# Designing a minibinder for an AraC family transcriptional regulator

The target is an AraC family transcriptional regulator: MAVHSQKRVTQRSTNADALVETPLPPSELQAIFDALPDVVFFIKDREGRYTHVNLTLVRRLGARHREDLVGKTADQVFPSRLGGSYMVQDRRVLAGETIENQLELHLYANRTAGWCLTFKRPLRDGERVTGLVGISRDLDAPDRQHSSFARLQRAVDHMQANYNTPLRVQTLADIAEVSVAQLERLFKRVFQLTPQQLLTKLRIEEAMRLLHTDTRIAEIGQACGFSDQSAFARQFKATVGMAPRDYRALVR

The starting minibinder is: MKEKYSENQALMIGFAASQKAKEEGRELTEEVIEEVLEELSEILDISPEEFERIKSIAIRNFL

Backbone model:
Amino acid sequence: MAVHSQKRVTQRSTNADALVETPLPPSELQAIFDALPDVVFFIKDREGRYTHVNLTLVRRLGARHREDLVGKTADQVFPSRLGGSYMVQDRRVLAGETIENQLELHLYANRTAGWCLTFKRPLRDGERVTGLVGISRDLDAPDRQHSSFARLQRAVDHMQANYNTPLRVQTLADIAEVSVAQLERLFKRVFQLTPQQLLTKLRIEEAMRLLHTDTRIAEIGQACGFSDQSAFARQFKATVGMAPRDYRALVR
Amino acid sequence: MKEKYSENQALMIGFAASQKAKEEGRELTEEVIEEVLEELSEILDISPEEFERIKSIAIRNFL
Repeated sequence: MAVHSQKRVTQRSTNADALVETPLPPSELQAIFDALPDVVFFIKDREGRYTHVNLTLVRRLGARHREDLVGKTADQVFPSRLGGSYMVQDRRVLAGETIENQLELHLYANRTAGWCLTFKRPLRDGERVTGLVGISRDLDAPDRQHSSFARLQRAVDHMQANYNTPLRVQTLADIAEVSVAQLERLFKRVFQLTPQQLLTKLRIEEAMRLLHTDTRIAEIGQACGFSDQSAFARQFKATVGMAPRDYRALVR
Repeated sequence: MKEKYSENQALMIGFAASQKAKEEGRELTEEVIEEVLEELSEILDISPEEFERIKSIAIRNFL
């Protein structure tokens, strides 16, 4: 939609330099994502400063214009505890790592927390990393119309009853009466998640519920099925963007 | 020499096609991704070679 608002202008050059016109400049890519309310899109430079943001991100951060965000880092636009975590992730991507389909819970001032799948990739000029591009899409409701949904429901019911125990993917496949490979494909189709990602989501949701109560943080990890408190704290911070203690302070 | 879409640009176009299909309430299938990419290709001047590459990327990553 917004792609039609700007036409390319080829500048003639007396130096015979080829004008490299990319069919989709960053600003045009940004404009395509402006029309997608369930998708956050951004580009950052080597210092982690936003250079491009779609309107979805602008609205979710409570800004009025993209210019309010451009030039700033995550710790300047998000609460410091959350922004710091995003900056750590961004530094890993700027060092060459990719984030592919990562399950995250995003906390925004202007809306209810939302589960999403995040992709981040380094941008390169040759081998040199020049920045990063990121997208996060909101997790869809399960496709209940898929023909195999009823079969998966039994496996999901088992997960919901037993997320706080060691759960093997083979057990879920046996319950659904499919191979592990087929279970993985069906989970992707119906939930957009792997079985392990759904398990993590269930555990983190319960942990967040317990963080609203007086349950001691030392007990929450084990109650939710994490192997130890350190594993719980790492997974919670990686998924939610802040430590369990910080989350409790925020919601109480 | 003449640059084609970068891998990241192709990925983002494929992602945008898959999400546009979702916004329109369409089932996310190979056929629907192709139809939406055809719509985008009329706007973005996507060559036939790039179209097939972007479709393949979208199917692999987002279907």

All structures and effects on binding described here are computed predictions, not measurements.

## 1. N8G+A16W+E23L

In the binder's first helix, Asn8 hydrogen-bonds to target Arg121 and the Pro122 backbone. Binder Ala16 rests on target Phe33, and binder Glu23 lies against target Pro37, near the similarly charged Asp38.

The variant is expected to reduce affinity, so the starting design remains the baseline. No reliable complex emerges. Glycine may sacrifice hydrogen bonding and helix stability, and tryptophan may crowd the target, but their effects cannot be separated.

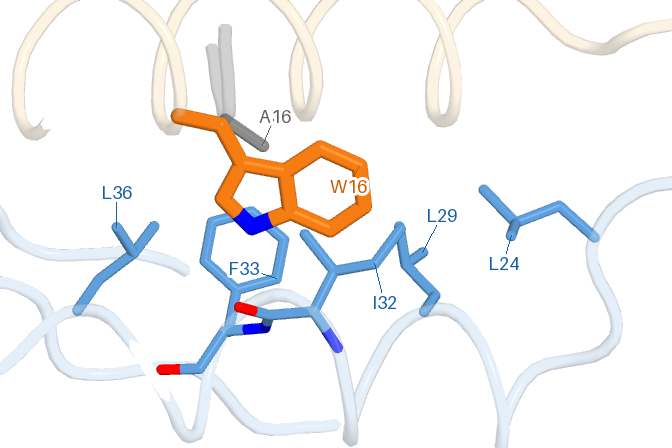
A16W near target Ile32, Phe33 and Leu36, with the old side chain gray, the new one orange and target residues blue. Throughout, dashed lines are the polar contacts of just the one model drawn; the text goes by what most predictions agree on, which may be fewer bonds.

## 2. E7D+Q9M+K22L

Binder Glu7 and Lys22 form salt bridges with target Arg121 and Asp140, respectively, while binder Gln9 hydrogen-bonds to the backbone of target Leu24.

Together these changes are predicted to reduce affinity. The binder's placement is uncertain, but lost polar pairing is a plausible cause: leucine cannot form a salt bridge, and aspartate has less reach than glutamate.

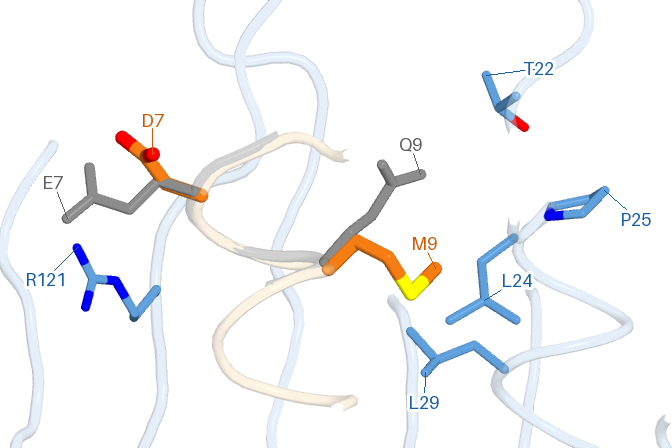
Q9M and E7D, with target Leu24, Pro25 and Arg121.

## 3. L44Y

Leu44, in the binder's second helix, sits against target Leu24 and Ile32.

Tyrosine here is expected to reduce affinity. Its contacts cannot be assigned with confidence, though a larger, rigid ring with a polar tip may fit this aliphatic patch poorly.

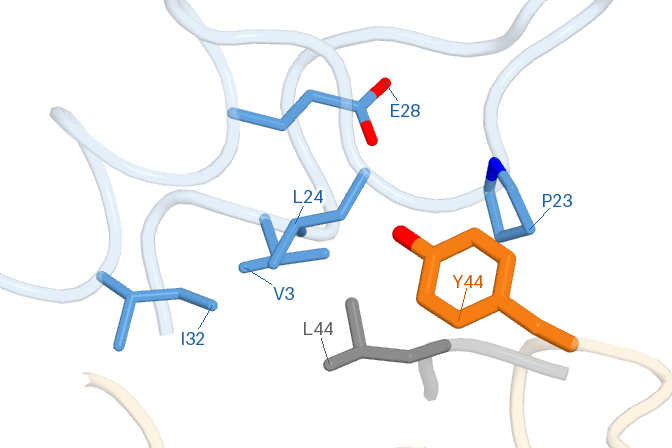
L44Y beside target Leu24, Glu28 and Ile32.

## 4. E3K+L11F+I43R

Glu3, in the binder's N-terminal strand, grazes target Val20. Binder Leu11 leans on target Arg121, and binder Ile43 has no consistent partner on the target.

This combination is expected to enhance affinity greatly, and it becomes the baseline. Binder Phe11 reaches both Phe119 and Arg121 of the target, plausibly because an aromatic face suits both another ring and a cationic group. Binder Lys3 only brushes target Pro23, and binder Arg43 skims target Glu28, Ala31 and Ile32. This variant alone cannot apportion the gain.

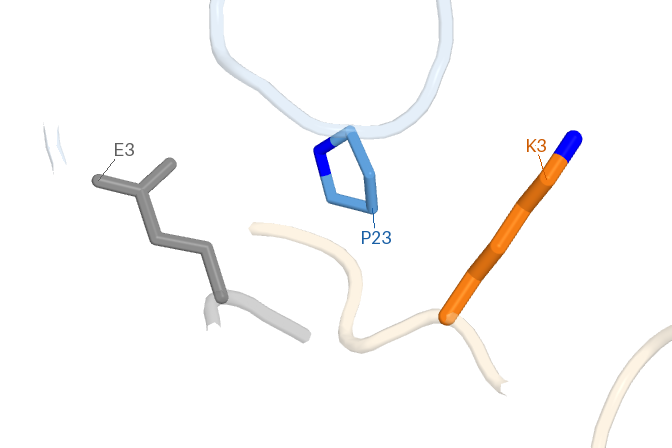
E3K beside target Pro23.

## 5. K4L+F11Q+N61W

Binder Lys4 lightly touches target Thr22 and Pro23, and binder Phe11 covers target Phe119 and Arg121. The backbone of binder Asn61 hydrogen-bonds to target Lys188.

A large reduction in affinity is predicted, and the changes are dropped. With no dependable bound structure, one can only suspect that polar glutamine is a poor substitute for the ring; the other changes may also contribute.

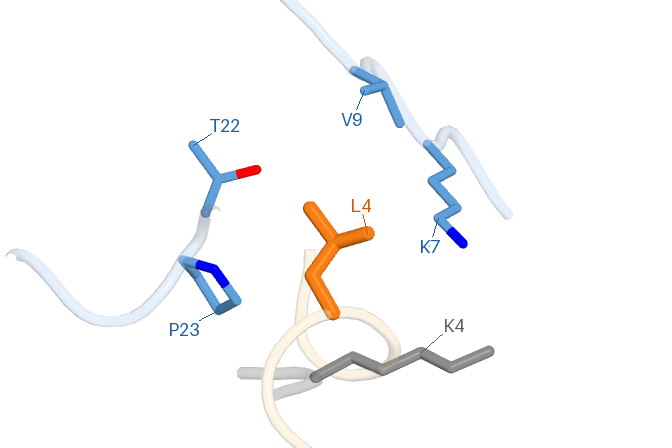
K4L with target Lys7, Val9, Thr22 and Pro23.

## 6. A16Q+E23K+R43K

Binder Ala16 and Glu23 meet target Phe33 and Pro37, respectively, while binder Arg43 makes glancing contact with the target helix bearing Glu28 and Ile32.

The variant is expected to reduce affinity sharply and is set aside. Its binding geometry is unresolved. As in the first variant, a larger residue replaces binder Ala16, suggesting limited room there, although neither case isolates that change.

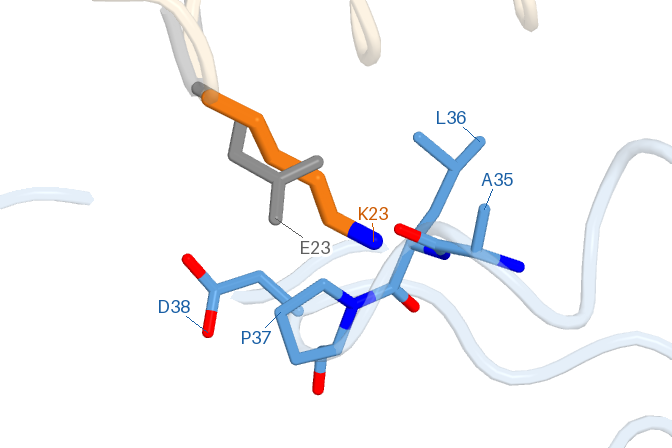
E23K near target Ala35, Leu36, Pro37 and Asp38.

## 7. R43A

Binder Arg43 lies at the fringe of the interface, just reaching target Glu28, Ala31 and Ile32.

Predicted affinity is essentially unchanged, and the baseline keeps arginine. Alanine makes no persistent target contact. The arginine thus seems dispensable at this stage, pointing to E3K, L11F or both as the source of the fourth variant's gain.

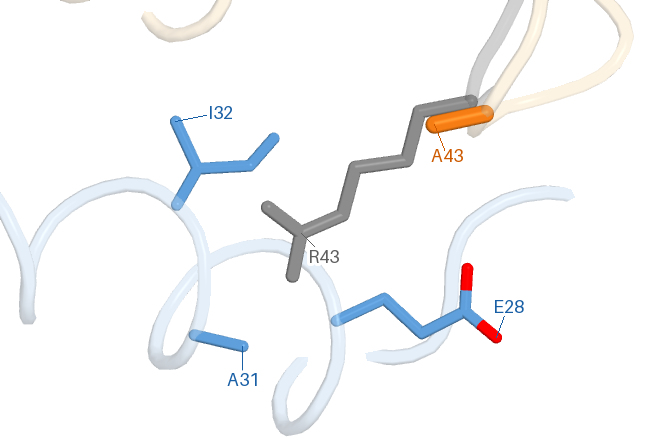
R43A opposite target Glu28, Ala31 and Ile32.

## 8. K20I

Lys20, in the binder's first helix, makes only marginal contact with target Leu36.

Isoleucine is expected to enhance affinity and is carried forward. It touches target Ile32 and Leu36 only lightly, but binder Leu40 now settles against target Ile32, and binder Arg43 forms a salt bridge with target Glu28. The benefit may be partly indirect, with a nonpolar neighbor helping to seat the binder's second helix.

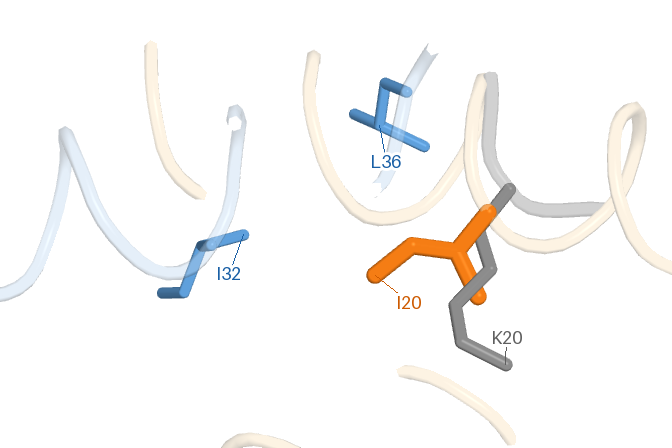
K20I near target Ile32 and Leu36.

## 9. Q9A+M12L+I20K

Binder Gln9 lies against target Leu24 and hydrogen-bonds to its backbone. Binder Met12 nestles among target Leu29, Val133 and Ile135, and binder Ile20 grazes target Ile32 and Leu36.

These changes are predicted to reduce affinity, so the baseline stands. Binder Ala9 loses the hydrogen bond, while binder Leu12 adds contact with target Phe33. The binder shifts, its Asn8 losing the bond to target Pro122 and its Leu44 leaving target Ile32. Reversing the favorable K20I change probably accounts for some of the loss.

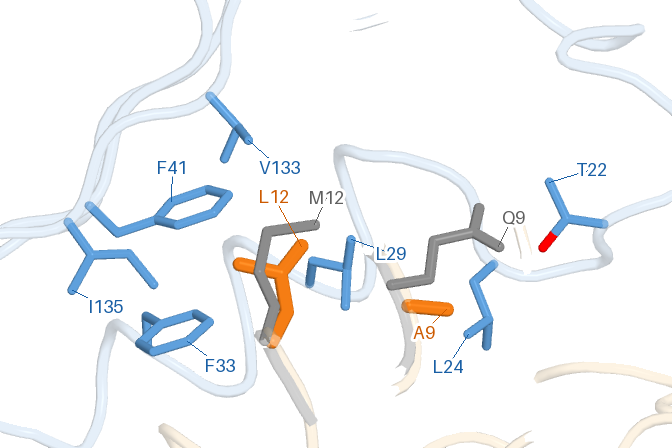
M12L and Q9A among target Leu24, Leu29, Phe33, Val133 and Ile135.

## 10. Q9G+M12V+E23R

Binder Gln9 again starts out bonded to target Leu24, and binder Met12 in the hydrophobic patch around target Leu29. Binder Glu23 touches target Pro37, close to the negative charge of Asp38.

Enhanced affinity is expected, and all three changes join the baseline. Binder Gly9 makes a backbone hydrogen bond with target Pro23, and binder Lys4 gains backbone bonds to target Val20 and Thr22. Removing a side chain may let the binder's strand draw close enough to pair.

Binder Val12 contacts target Leu29, Phe33 and Val133. Binder Arg23 lies on target Leu36 and hydrogen-bonds to the Ala35 backbone, presumably also relieving charge repulsion. Any of these changes could drive the gain, which comes despite the loss of binder Arg43's salt bridge.

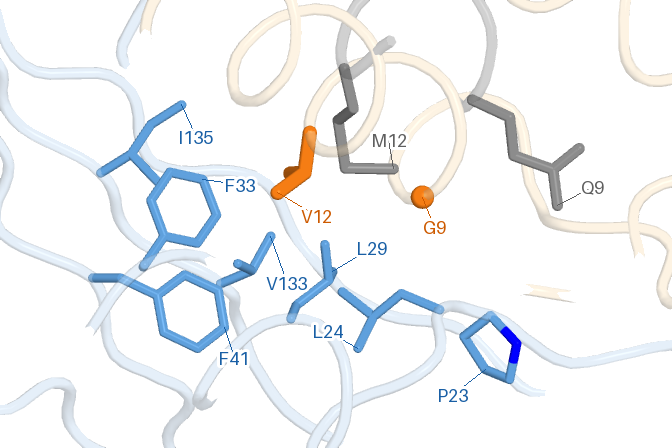
M12V and Q9G with target Pro23, Leu29, Phe33 and Val133.

## 11. Y5A

From the binder's strand, Tyr5 spreads across target Thr22, Leu24 and Pro25.

Alanine is expected to reduce affinity, so tyrosine stays. The methyl-bearing residue scarcely reaches target Pro23, and binder Lys4 loses its backbone bonds to target Val20 and Thr22. The ring appears to brace the strand pairing as well as supplying contact of its own.

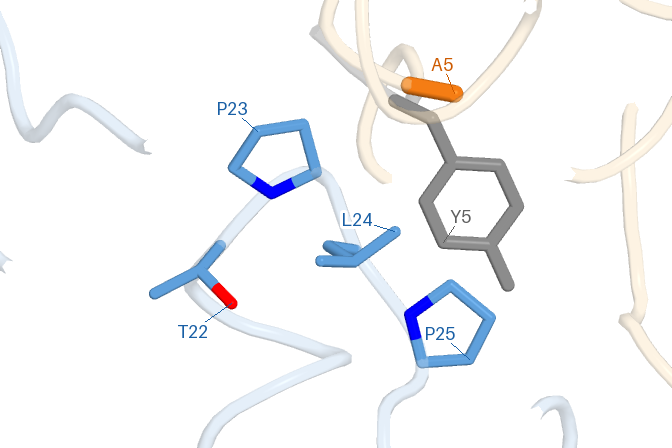
Y5A alongside target Thr22, Pro23, Leu24 and Pro25.

## 12. Q19Y

Gln19, in the binder's first helix, rests against target Val39 and Arg137.

The change is predicted to reduce affinity and is not kept. Tyrosine retains both partners, adds target Leu36 and hydrogen-bonds to target Asp38. These contacts do not explain the loss; a more extensive interface need not be a more favorable one.

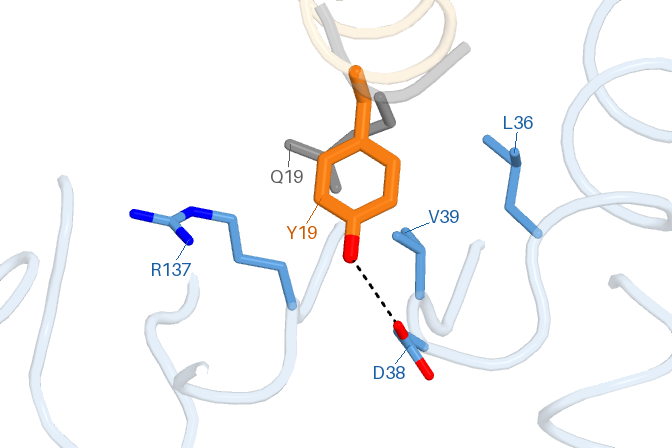
Q19Y among target Leu36, Asp38, Val39 and Arg137.

## 13. K3E

In the current baseline, binder Lys3 lies against target Val20.

Restoring the original glutamate is expected to reduce affinity greatly, so lysine remains. Glutamate merely grazes target Pro23, while binder Met1 loses its contact with target Val20 and binder Lys4 its backbone bond to that residue. Repulsion from Glu21 in the target's strand could loosen the pairing. This single change suggests that E3K contributes to the fourth variant's gain.

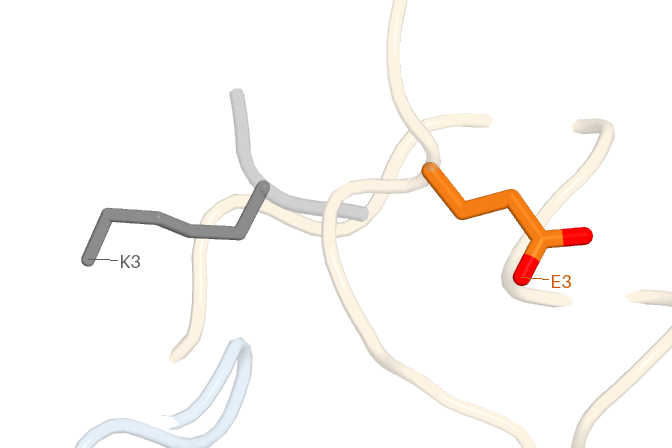
K3E, with no target residue near enough to be drawn.

## 14. F11I+V12L+L44E

Binder Phe11 contacts target Phe119 and Arg121, and binder Val12 sits among target Leu29, Phe33 and Val133. Binder Leu44 now meets target Pro25 and Glu28.

Predicted affinity falls steeply, leaving the baseline in place. No trustworthy arrangement of the complex is found. Likely liabilities include losing the aromatic ring and placing a negative charge beside target Glu28.

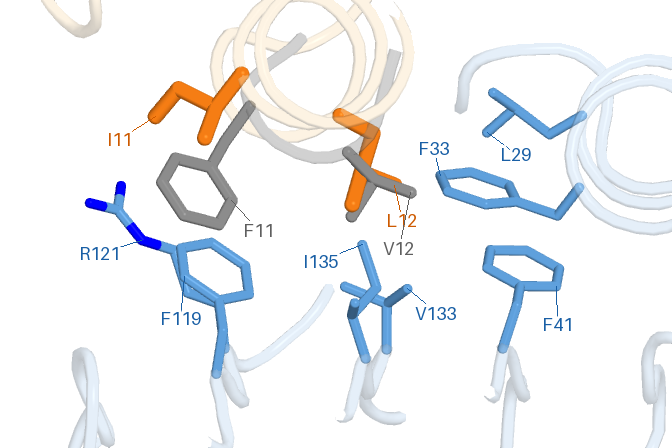
V12L and F11I with target Leu29, Phe33, Phe119, Arg121 and Val133.

## 15. Y5F+F11L+Q19I

Binder Tyr5 covers target Thr22, Leu24 and Pro25. Binder Phe11 spans target Phe119 and Arg121, and binder Gln19 meets target Val39 and Arg137.

The combination is expected to reduce affinity markedly and is discarded. Of their former target partners, binder Phe5 keeps only Pro25 and binder Leu11 only Phe119, although binder Ile19 adds target Leu36. Backbone bonds from the binder's strand to target Val20 and Pro23 disappear. Looser pairing may underlie the loss, but no single change can be blamed.

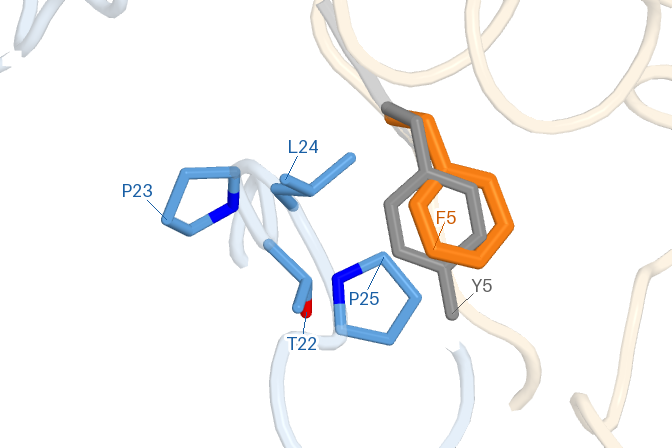
Y5F alongside target Thr22, Pro23, Leu24 and Pro25.

## What the target wants from a binder

The best design is the tenth variant, which carries E3K+Q9G+L11F+M12V+K20I+E23R+I43R and is expected to have much higher affinity than the start.

Its sequence is: MKKKYSENGAFVIGFAASQIAKREGRELTEEVIEEVLEELSERLDISPEEFERIKSIAIRNFL

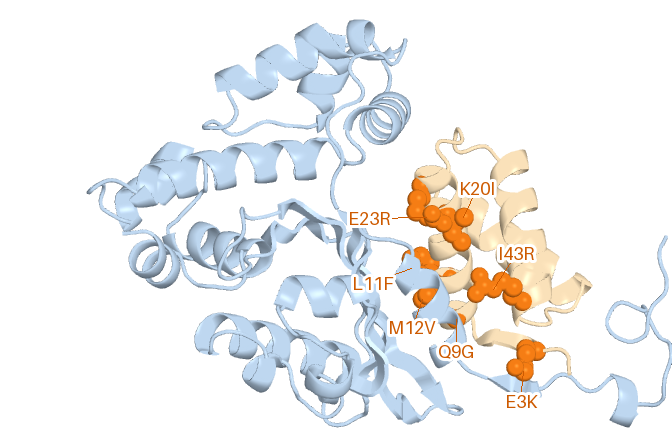
The final complex, with the target pale blue, the binder pale orange and side chains that differ from the start as orange spheres.

The predictions favor a binder strand that pairs, backbone to backbone, with the target from Val20 to Pro23. Single changes support lysine over glutamate at binder position 3 and tyrosine over alanine at position 5. Glycine at position 9 accompanies closer pairing.

Along the binder's first helix, they favor aromatic Phe11 against target Phe119 and Arg121, compact Val12 and Ala16 against target Phe33, and Arg23 reaching the backbone of target Ala35, though these preferences rest on combined changes. Isolated changes support nonpolar isoleucine over lysine at position 20, and glutamine at 19 and leucine at 44 over tyrosine. Binder Phe15, never varied, covers target Phe33, Val39, Ile135 and Arg137, while binder Asn8 and Lys22 supply polar links to target Arg121 and Asp140, respectively.

The predictions argue against an acid at binder position 3, removing the ring at 5, and adding aromatic bulk at 19 or 44. More tentatively, they disfavor enlarging position 16, giving up the aromatic ring at 11, or placing an acid at 44.